Editing a minibinder against a YopX protein domain-containing protein

Target, a YopX protein domain-containing protein: MMRTFEFRAWDKRKHTYRTADTLFDSVFITPRGKVRVLEDGDIDTDDLSDMIDIETYTGIRDSSEKKKKIFEGDIVHFKSEMISGLGIVKWNEKTGAWEIDDIRPRTKKRGHRIYPFYPEAAYRVDGNVHENPELLEAKK

Starting binder: SGEEEMRRVARELQEALREVQRLIEEGKITMQMIEEFAQQMRDLVYQFPTLVDEGVEAGQEEVKQAVKALTEALAEAVAQQ

Co-folded model of the target and the binder:
């Protein structure tokens, strides 16, 4: 049984997310992970993996009324009874899990933290690293 | 073979182009048909990137030309709606 697979594509040259499929546009990922595009009826034979960031849907929706999909590269905050966090959604290749990489300044009481997704926590998508870089400014 | 698949993709795109051109000439093309042909085009070309990655060179230019021509025909039909 196949789990949901979705992605979004940040185009570094255009500085925008490429829209989902339109009449004459598409983004492809080959089985070997190469990225190619159909753009206004031109299908590119060049591998664009260095120019397009593919950001995978985690399979997790946030706790808002709109139940926003949480993607790789999103900036999310969460609260539970015991813990809160604010960070960037990243894939941990060593553990095979999605994690939230805390962007808050390290303090003596709270070091740099990496959080799993807790089943009991409420999550909110605040933005993403590409469209909302201002959310990262505290990390300087 | 990969060459057979690439040429099949080109052939099916060319057939779609001919059908679109006929519908335009007869004044029968609708926006719903345009959307369906565009989807058919995207479905057909999903194989193209994989075939290129596998090193299939034969038929690449035919596919590119067919996609461009079909896109141009559909775009003109959109402009007339």
């Amino acid at each position: 049984m196949m789990r949901t697979f979705e992605f979004r594509a940040w185009d570094k040259r255009k500085h925008t997310y490429r829209t989902a499929d339109t009449l004459f546009d598409s983004v492809f990922i080959t089985p070997r992970g190469k990225v190619r595009v159909l753009e206004d009826g031109d299908i590119d034979t060049d591998d664009l993996s260095d120019m397009i960031d593919i950001e995978t849907y985690t399979g997790i929706r946030d706790s808002s009324e709109k139940k926003k999909k949480i993607f790789e590269g999103d900036i999310v905050h969460f609260k539970s009874e015991m813990i809160s966090g604010l960070g960037i959604v990243k894939w941990n290749e060593k553990t095979g899990a999605w994690e939230i990489d805390d962007i808050r300044p390290r303090t003596k009481k709270r070091g740099h933290r990496i959080y799993p997704f807790y089943p009991e926590a409420a999550y909110r998508v605040d933005g993403n690293v590409h469209e909302n870089p201002e959310l990262l400014e505290a990390k300087k | 073979s990969g060459e057979e698949e690439m040429r099949r993709v080109a052939r099916e795109l060319q057939e779609a182009l001919r059908e679109v051109q006929r519908l335009i000439e007869e004044g029968k093309i609708t926006m719903q048909m345009i959307e369906e042909f565009a989807q058919q085009m995207r479905d057909l070309v999903y194989q193209f990137p994989t075939l290129v990655d596998e090193g299939v060179e034969a038929g690449q230019e035919e596919v590119k030309q067919a996609v461009k021509a079909l896109t141009e025909a559909l775009a003109e039909a959109v402009a007339q709606q």

All structures and binding effects described here are computed predictions, not measurements.

1. How does F48G+T50N+T71S+A75I compare with the starting binder? Result: It scores far below, so the start remains the working design, on which variants are built until one outranks it. Originally, binder F48 and T50 on helix 2 rest on target I43/T45 and P31 respectively, while T71 and A75 on helix 3 meet target F24. The variant cannot be placed reliably. Losing the F48 ring may remove packing and loosen the helix, but no edit is isolated.

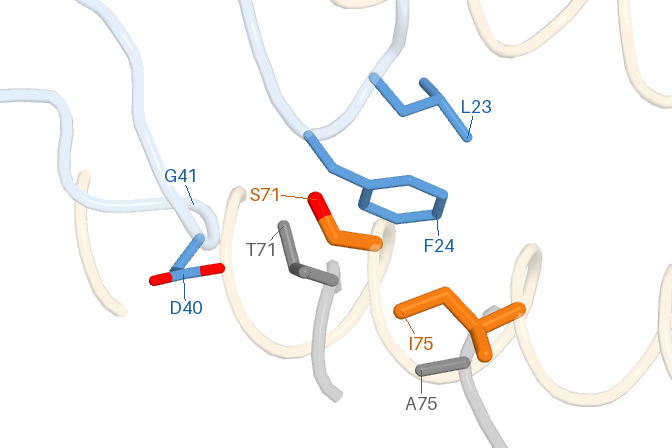
T71S and A75I near target L23, F24, D40 and G41, with old side chains gray, new ones orange and target residues blue. These views use one predicted model apiece and draw its polar contacts as dashes; only those that persist from model to model count as bonds in the text.

2. What happens with Y46T+F48A+K64M+T71I? Result: The variant ranks far worse, and its position on the target is uncertain. Binder Y46 normally lies against target F28, F48 against target I43 and T45, K64 against target T45, and T71 against target F24 and G41. Shrinking both aromatic side chains plausibly strips away much of the nonpolar contact surface.

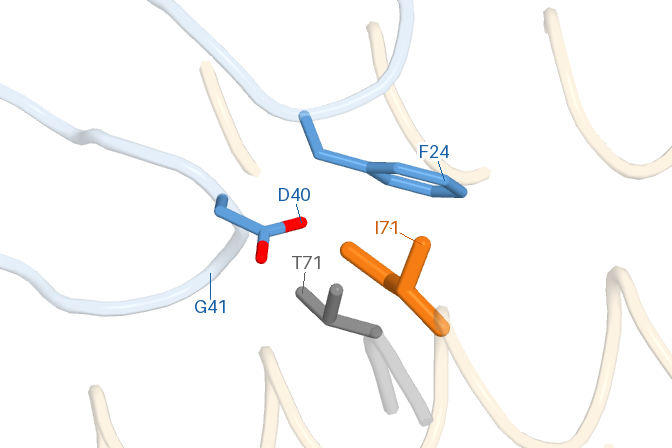
T71I near target F24, D40 and G41, with the variant superimposed on the working design's pose.

3. How does T50V+D53H+K68A+T71Q fare? Result: It is a much poorer predicted binder, with no dependable bound arrangement. In the working design, binder D53 hydrogen-bonds to target T30 and forms a salt bridge with target R36, while binder K68 pairs with target D42. Removing those complementary charges could explain the drop, though the threonine edits may contribute.

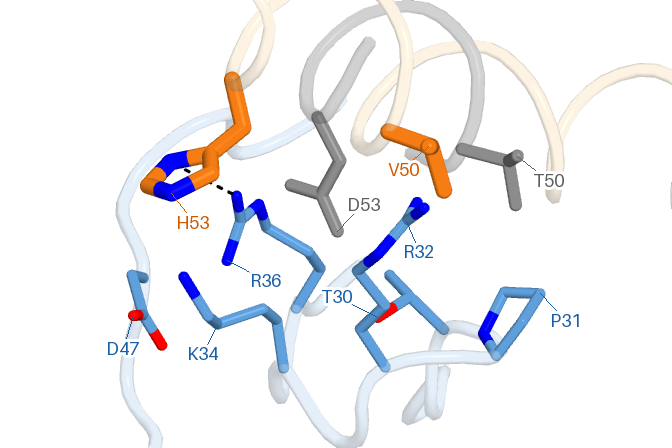
D53H and T50V beside target T30, P31, R32, K34 and R36.

4. What does T50I do alone? Result: It ranks about level with the working design and is not kept. Threonine and isoleucine both sit against the loop residue P31 of the target, suggesting that this contact neither needs a hydroxyl nor gains much from extra hydrocarbon.

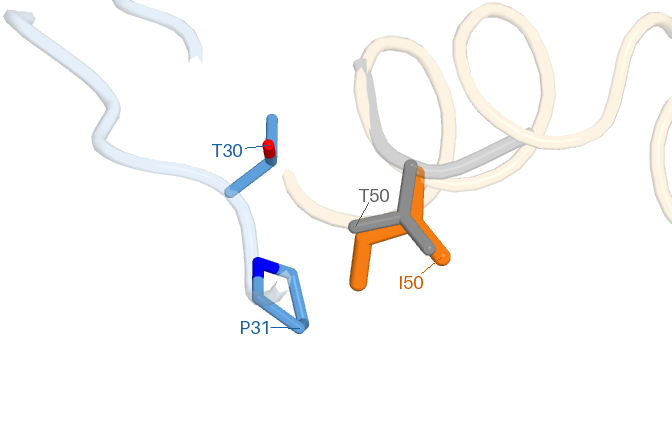
T50I next to target T30 and P31.

5. Where does V45F+D53L, both on helix 2, rank? Result: Far lower, and no trustworthy complex emerges. Binder V45 fits against target F28 and I43, where phenylalanine may be too bulky. Leucine at binder position 53 can supply neither the hydrogen bond to target T30 nor the salt bridge to target R36. Either edit could be responsible.

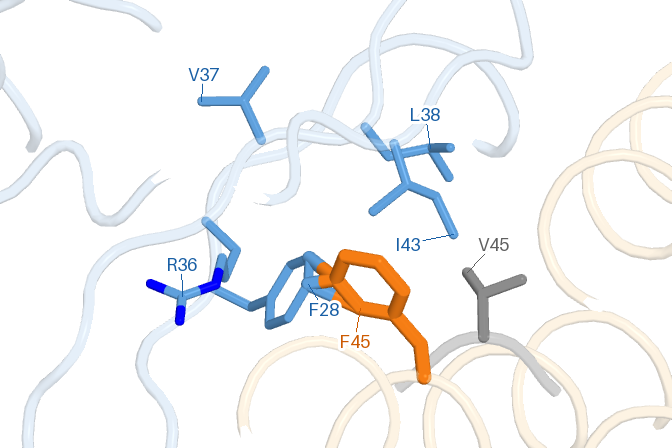
V45F among target F28, R36, V37, L38 and I43.

6. What is the effect of A38G+E54R+Q60E+V67L? Result: The variant comes out far behind in the prediction. Binder A38 and V67 originally contact target L23 and G41 respectively, while E54 and Q60 only graze the target. Glycine may weaken helix 2, and the new arginine may repel nearby target R32, but without a reliable placement these remain guesses.

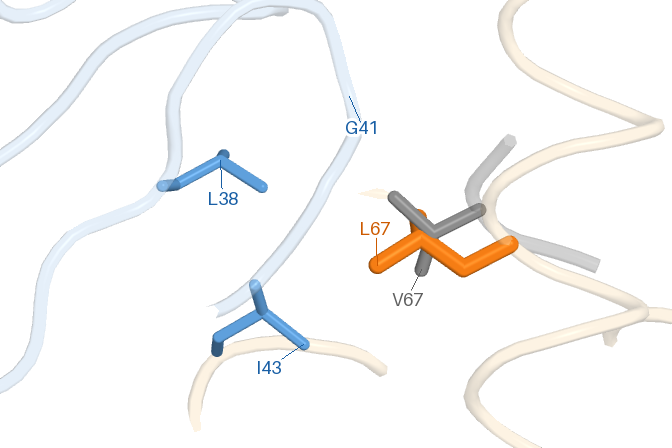
V67L near target L38, G41 and I43.

7. How does Y46M+V52L compare? Result: It scores below the working design. The edits replace the binder ring lying on target F28 and lengthen the side chain touching target T45. Both new residues could in principle keep such packing, and the modelled complex is too uncertain to explain the decline.

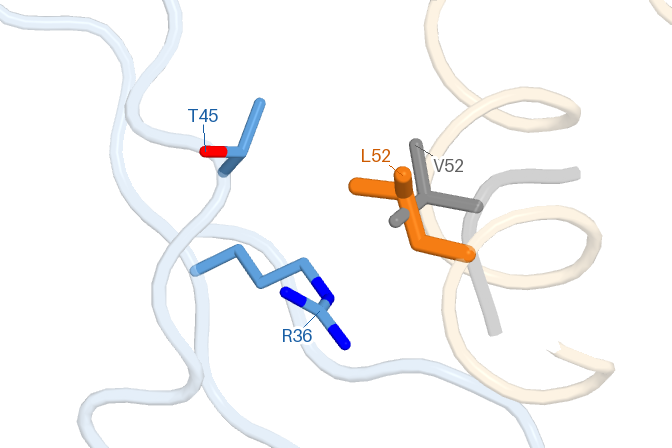
V52L beside target R36 and T45.

8. What follows from A38Y+R42Y+F48I+V78F? Result: This variant ranks much worse and has no well-defined docking position. Binder R42 had hydrogen-bonded to the backbone of target T22 and L23, an arrangement tyrosine is unlikely to reproduce. Rings at binder positions 38 and 78 may also crowd target L23, and the F48 ring is again missing.

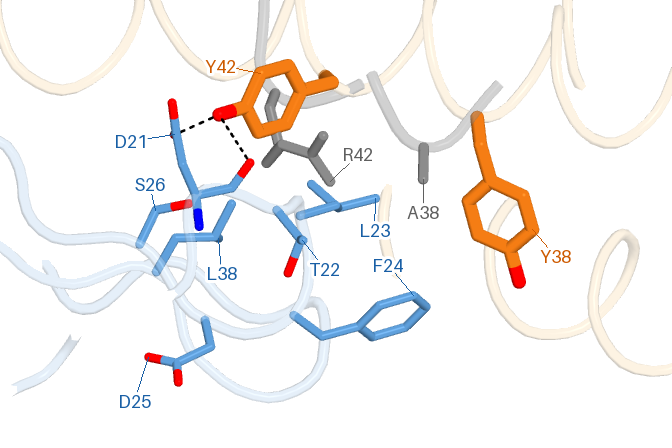
R42Y and A38Y along target residues D21 through S26.

9. How does the single edit V52D fare? Result: It scores far below the working design, with no convincing fit to the target. Binder V52 had packed on target T45. Aspartate is costly to shield from water, so a negative charge probably suits this spot poorly, even with target R32 and R36 nearby.

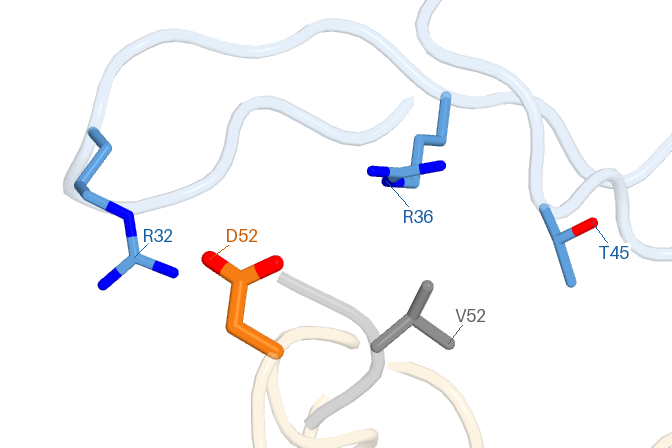
V52D near target R32, R36 and T45, with the variant overlaid on the working design's pose.

10. What happens with Y46M+K68R? Result: The variant is a better predicted binder and becomes the working design. Binder M46 keeps the packing on target F28, so that contact needs no tyrosine ring. On helix 3, R68 exchanges the lysine's salt bridge to target D42 for a hydrogen bond to the backbone of target D40. Neither edit can be credited alone.

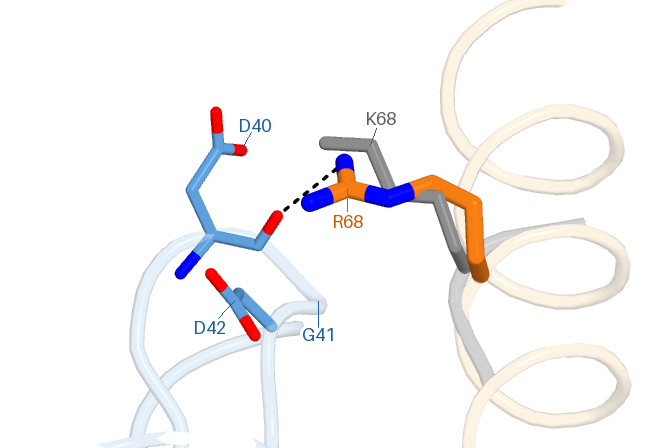
K68R beside target D40, G41 and D42.

11. What does F48L do alone? Result: It ranks far lower, and the binder can no longer be positioned with confidence. Binder F48 lies on target I43. Leucine is also hydrophobic, so the size or flat shape of the ring probably matters, consistent with the earlier variants carrying glycine, alanine or isoleucine here.

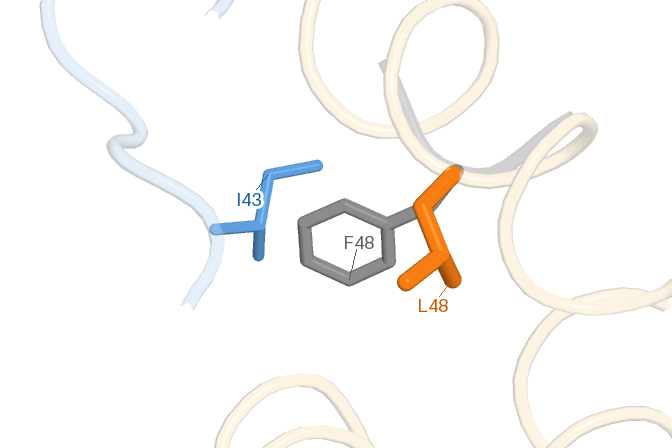
F48L next to target I43.

12. How does M31F+I34V+V52M+A75G compare? Result: It comes out behind in the prediction. Binder M52 packs on target R36 and T45, where valine in the working design only brushes R36. However, binder G75 nearly loses touch with target F24, F31 makes no steady contact, and V34 just grazes target L23. Thinner packing on F24 and a more flexible helix 3 may outweigh the gain.

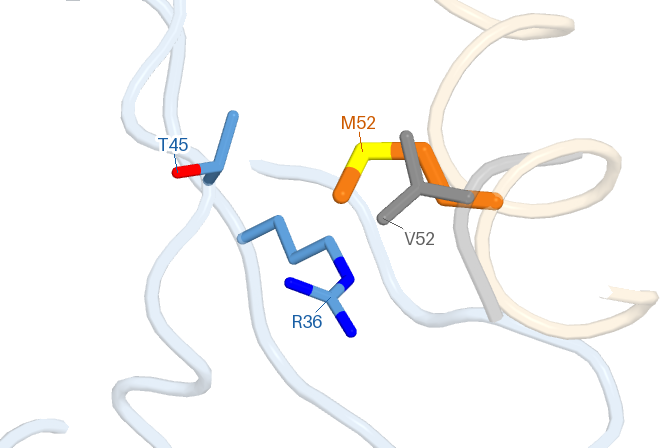
V52M with target R36 and T45.

13. Where does M41P+K64R rank? Result: Lower than the working design. Binder position 41 shifts from target F24 to L23, binder E35 and A38 come off L23, and R42 loses its hydrogen bond to target T22. Position 64 skims target I43 before and after. Proline lacks a backbone NH and may distort helix 2, which would account for these neighbouring losses.

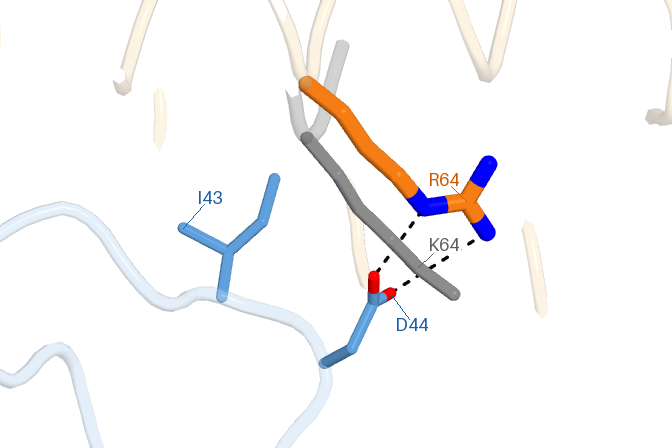
K64R near target I43 and D44.

14. What is the effect of P49F? Result: The variant scores far above the working design and replaces it. Binder F49 keeps the proline's contacts with target F28 and R36 and also reaches target V37 and I43, while binder V45 gains packing on F28. Covering this largely nonpolar patch on and beside the target's strands apparently outweighs the packing lost by binder M41, T50 and D53. Removing proline may also steady helix 2.

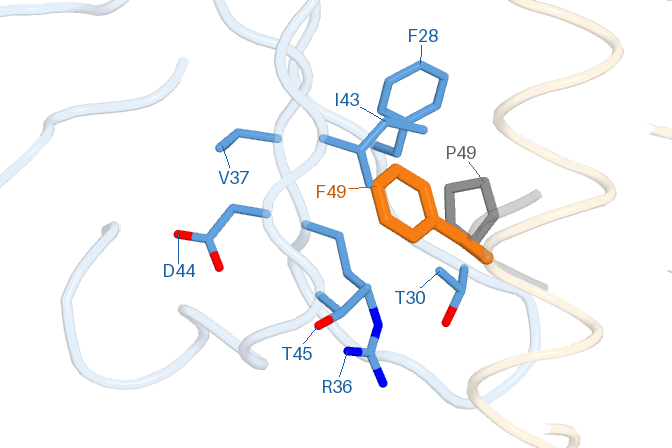
P49F amid target F28, R36, V37 and I43.

15. How does A38L+M46V+L74D+A75L fare? Result: It is a far poorer predicted binder. Binder L38, V46 and L75 retain their respective target partners, L23, F28 and F24. Position 74, however, leaves target F24 and sets a carboxylate against target L23, and binder F49 loses target V37. A charge on this hydrophobic loop is a plausible cause, though not an isolated one.

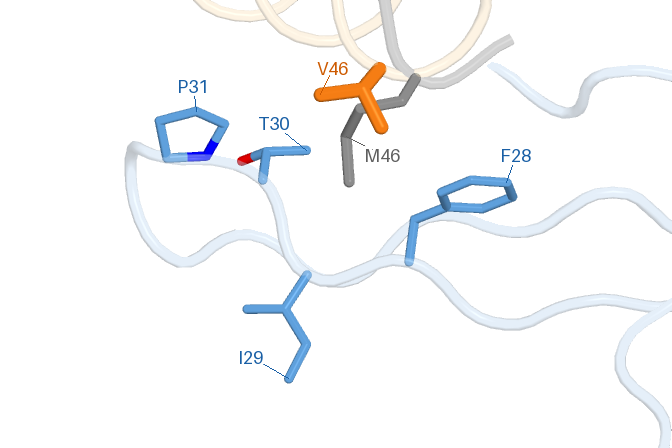
M46V beside target F28, I29, T30 and P31.

16. What does D53Q do alone? Result: It ranks worse. Binder Q53 lies against target R32 and K34 but lacks the aspartate's hydrogen bond to target T30 and salt bridge to target R36. Binder F49 also slips off target V37. This basic patch seems to favor a short, negatively charged side chain over a longer neutral one.

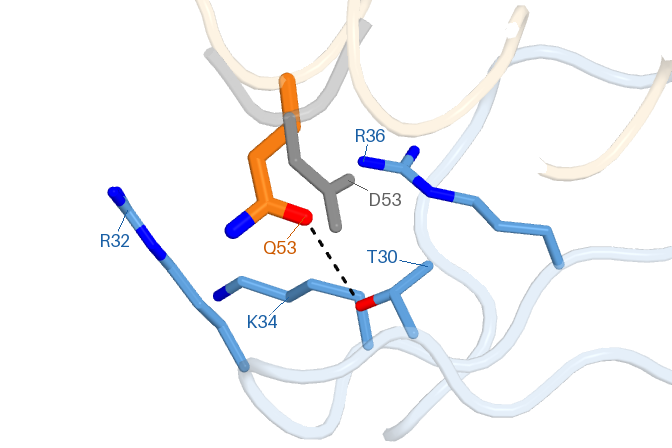
D53Q among target T30, R32, K34 and R36.

17. What follows from E35Q+V52F? Result: The ranking is essentially unchanged, and the edits are not carried forward. Binder F52 adds target R36 to its contact with T45, while binder Q35 only skims target L23, where glutamate had packed. The effects may cancel or both be small. Either way, position 52 can accommodate a large nonpolar residue in this setting.

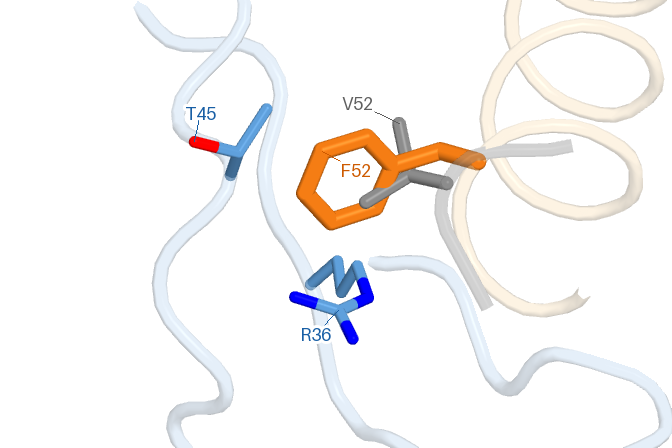
V52F near target R36 and T45.

18. How does F49I+L74W compare? Result: It falls far behind in the prediction. Binder I49 keeps target R36 but loses F28, V37 and I43, and binder W74 contacts target L23 instead of F24. Isoleucine probably cannot span the patch that the ring covers, although the change at position 74 may share the blame.

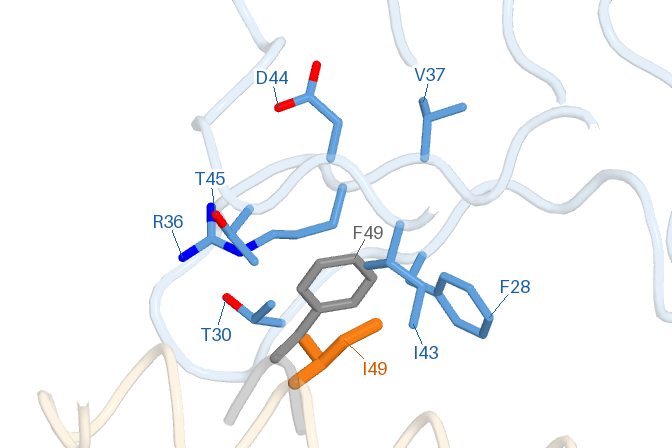
F49I with target F28, R36, V37 and I43.

19. What happens with L17A+K64I+R68K+A75M? Result: The variant ranks higher and becomes the working design. Binder I64 and M75 keep the contacts with target I43 and F24 respectively, and their greater hydrophobicity may suit those partners. Binder I34 gains packing on target L23, and T71 gains a hydrogen bond to the backbone of target G41. Losses include the salt bridge from position 68 to target D42 and the hydrogen bond from binder R42 to target L23. Position 17, on helix 1, has no steady target contact. No single edit can be credited.

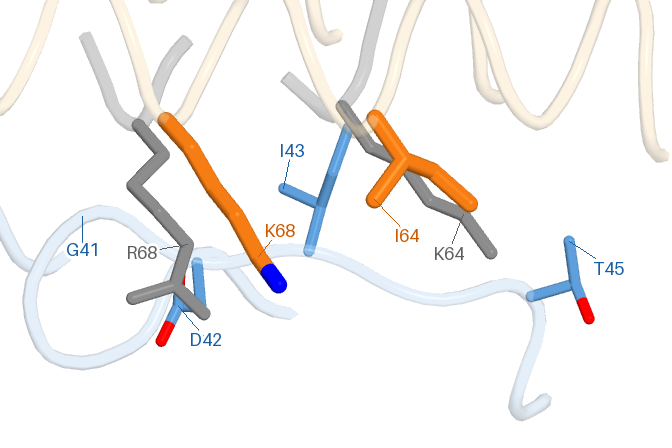
K64I and R68K near target G41, D42, I43 and T45.

The best design overall carries L17A+Y46M+P49F+K64I+A75M, with position 68 back to lysine. It ranks far better than the start, and its interface is predicted with confidence.

Final binder: SGEEEMRRVARELQEAAREVQRLIEEGKITMQMIEEFAQQMRDLVMQFFTLVDEGVEAGQEEVIQAVKALTEALMEAVAQQ

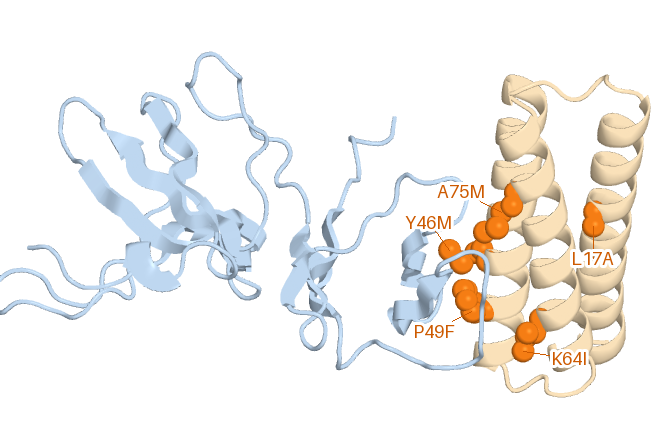
The whole final complex, with the target pale blue, the binder pale orange and side chains that differ from the start shown as orange spheres.

The predictions favor a largely hydrophobic face on binder helices 2 and 3. At its centre are phenylalanines: F48 on target I43, and F49 across target F28, R36, V37 and I43. Single edits support both. Around them, binder V45 and M46 cover target F28, and I64 and V67 meet target I43. Binder I34 and A38 rest on target L23, and L74 and M75 on target F24, though evidence for these surrounding positions comes only from combined edits.

The favored polar anchor is binder D53, paired with target T30 and R36. The best design also keeps R42 and T71, which hydrogen-bond to the target backbone at T22 and G41. There is latitude at binder position 50 for isoleucine and apparently at 52 for phenylalanine, and a salt bridge from position 68 seems dispensable.

The predictions argue against smaller side chains at binder positions 48 and 49, aspartate at 52 and loss of the acid at 53. Less certainly, they disfavor a charge at 74 and new glycine or proline within the contacting helices.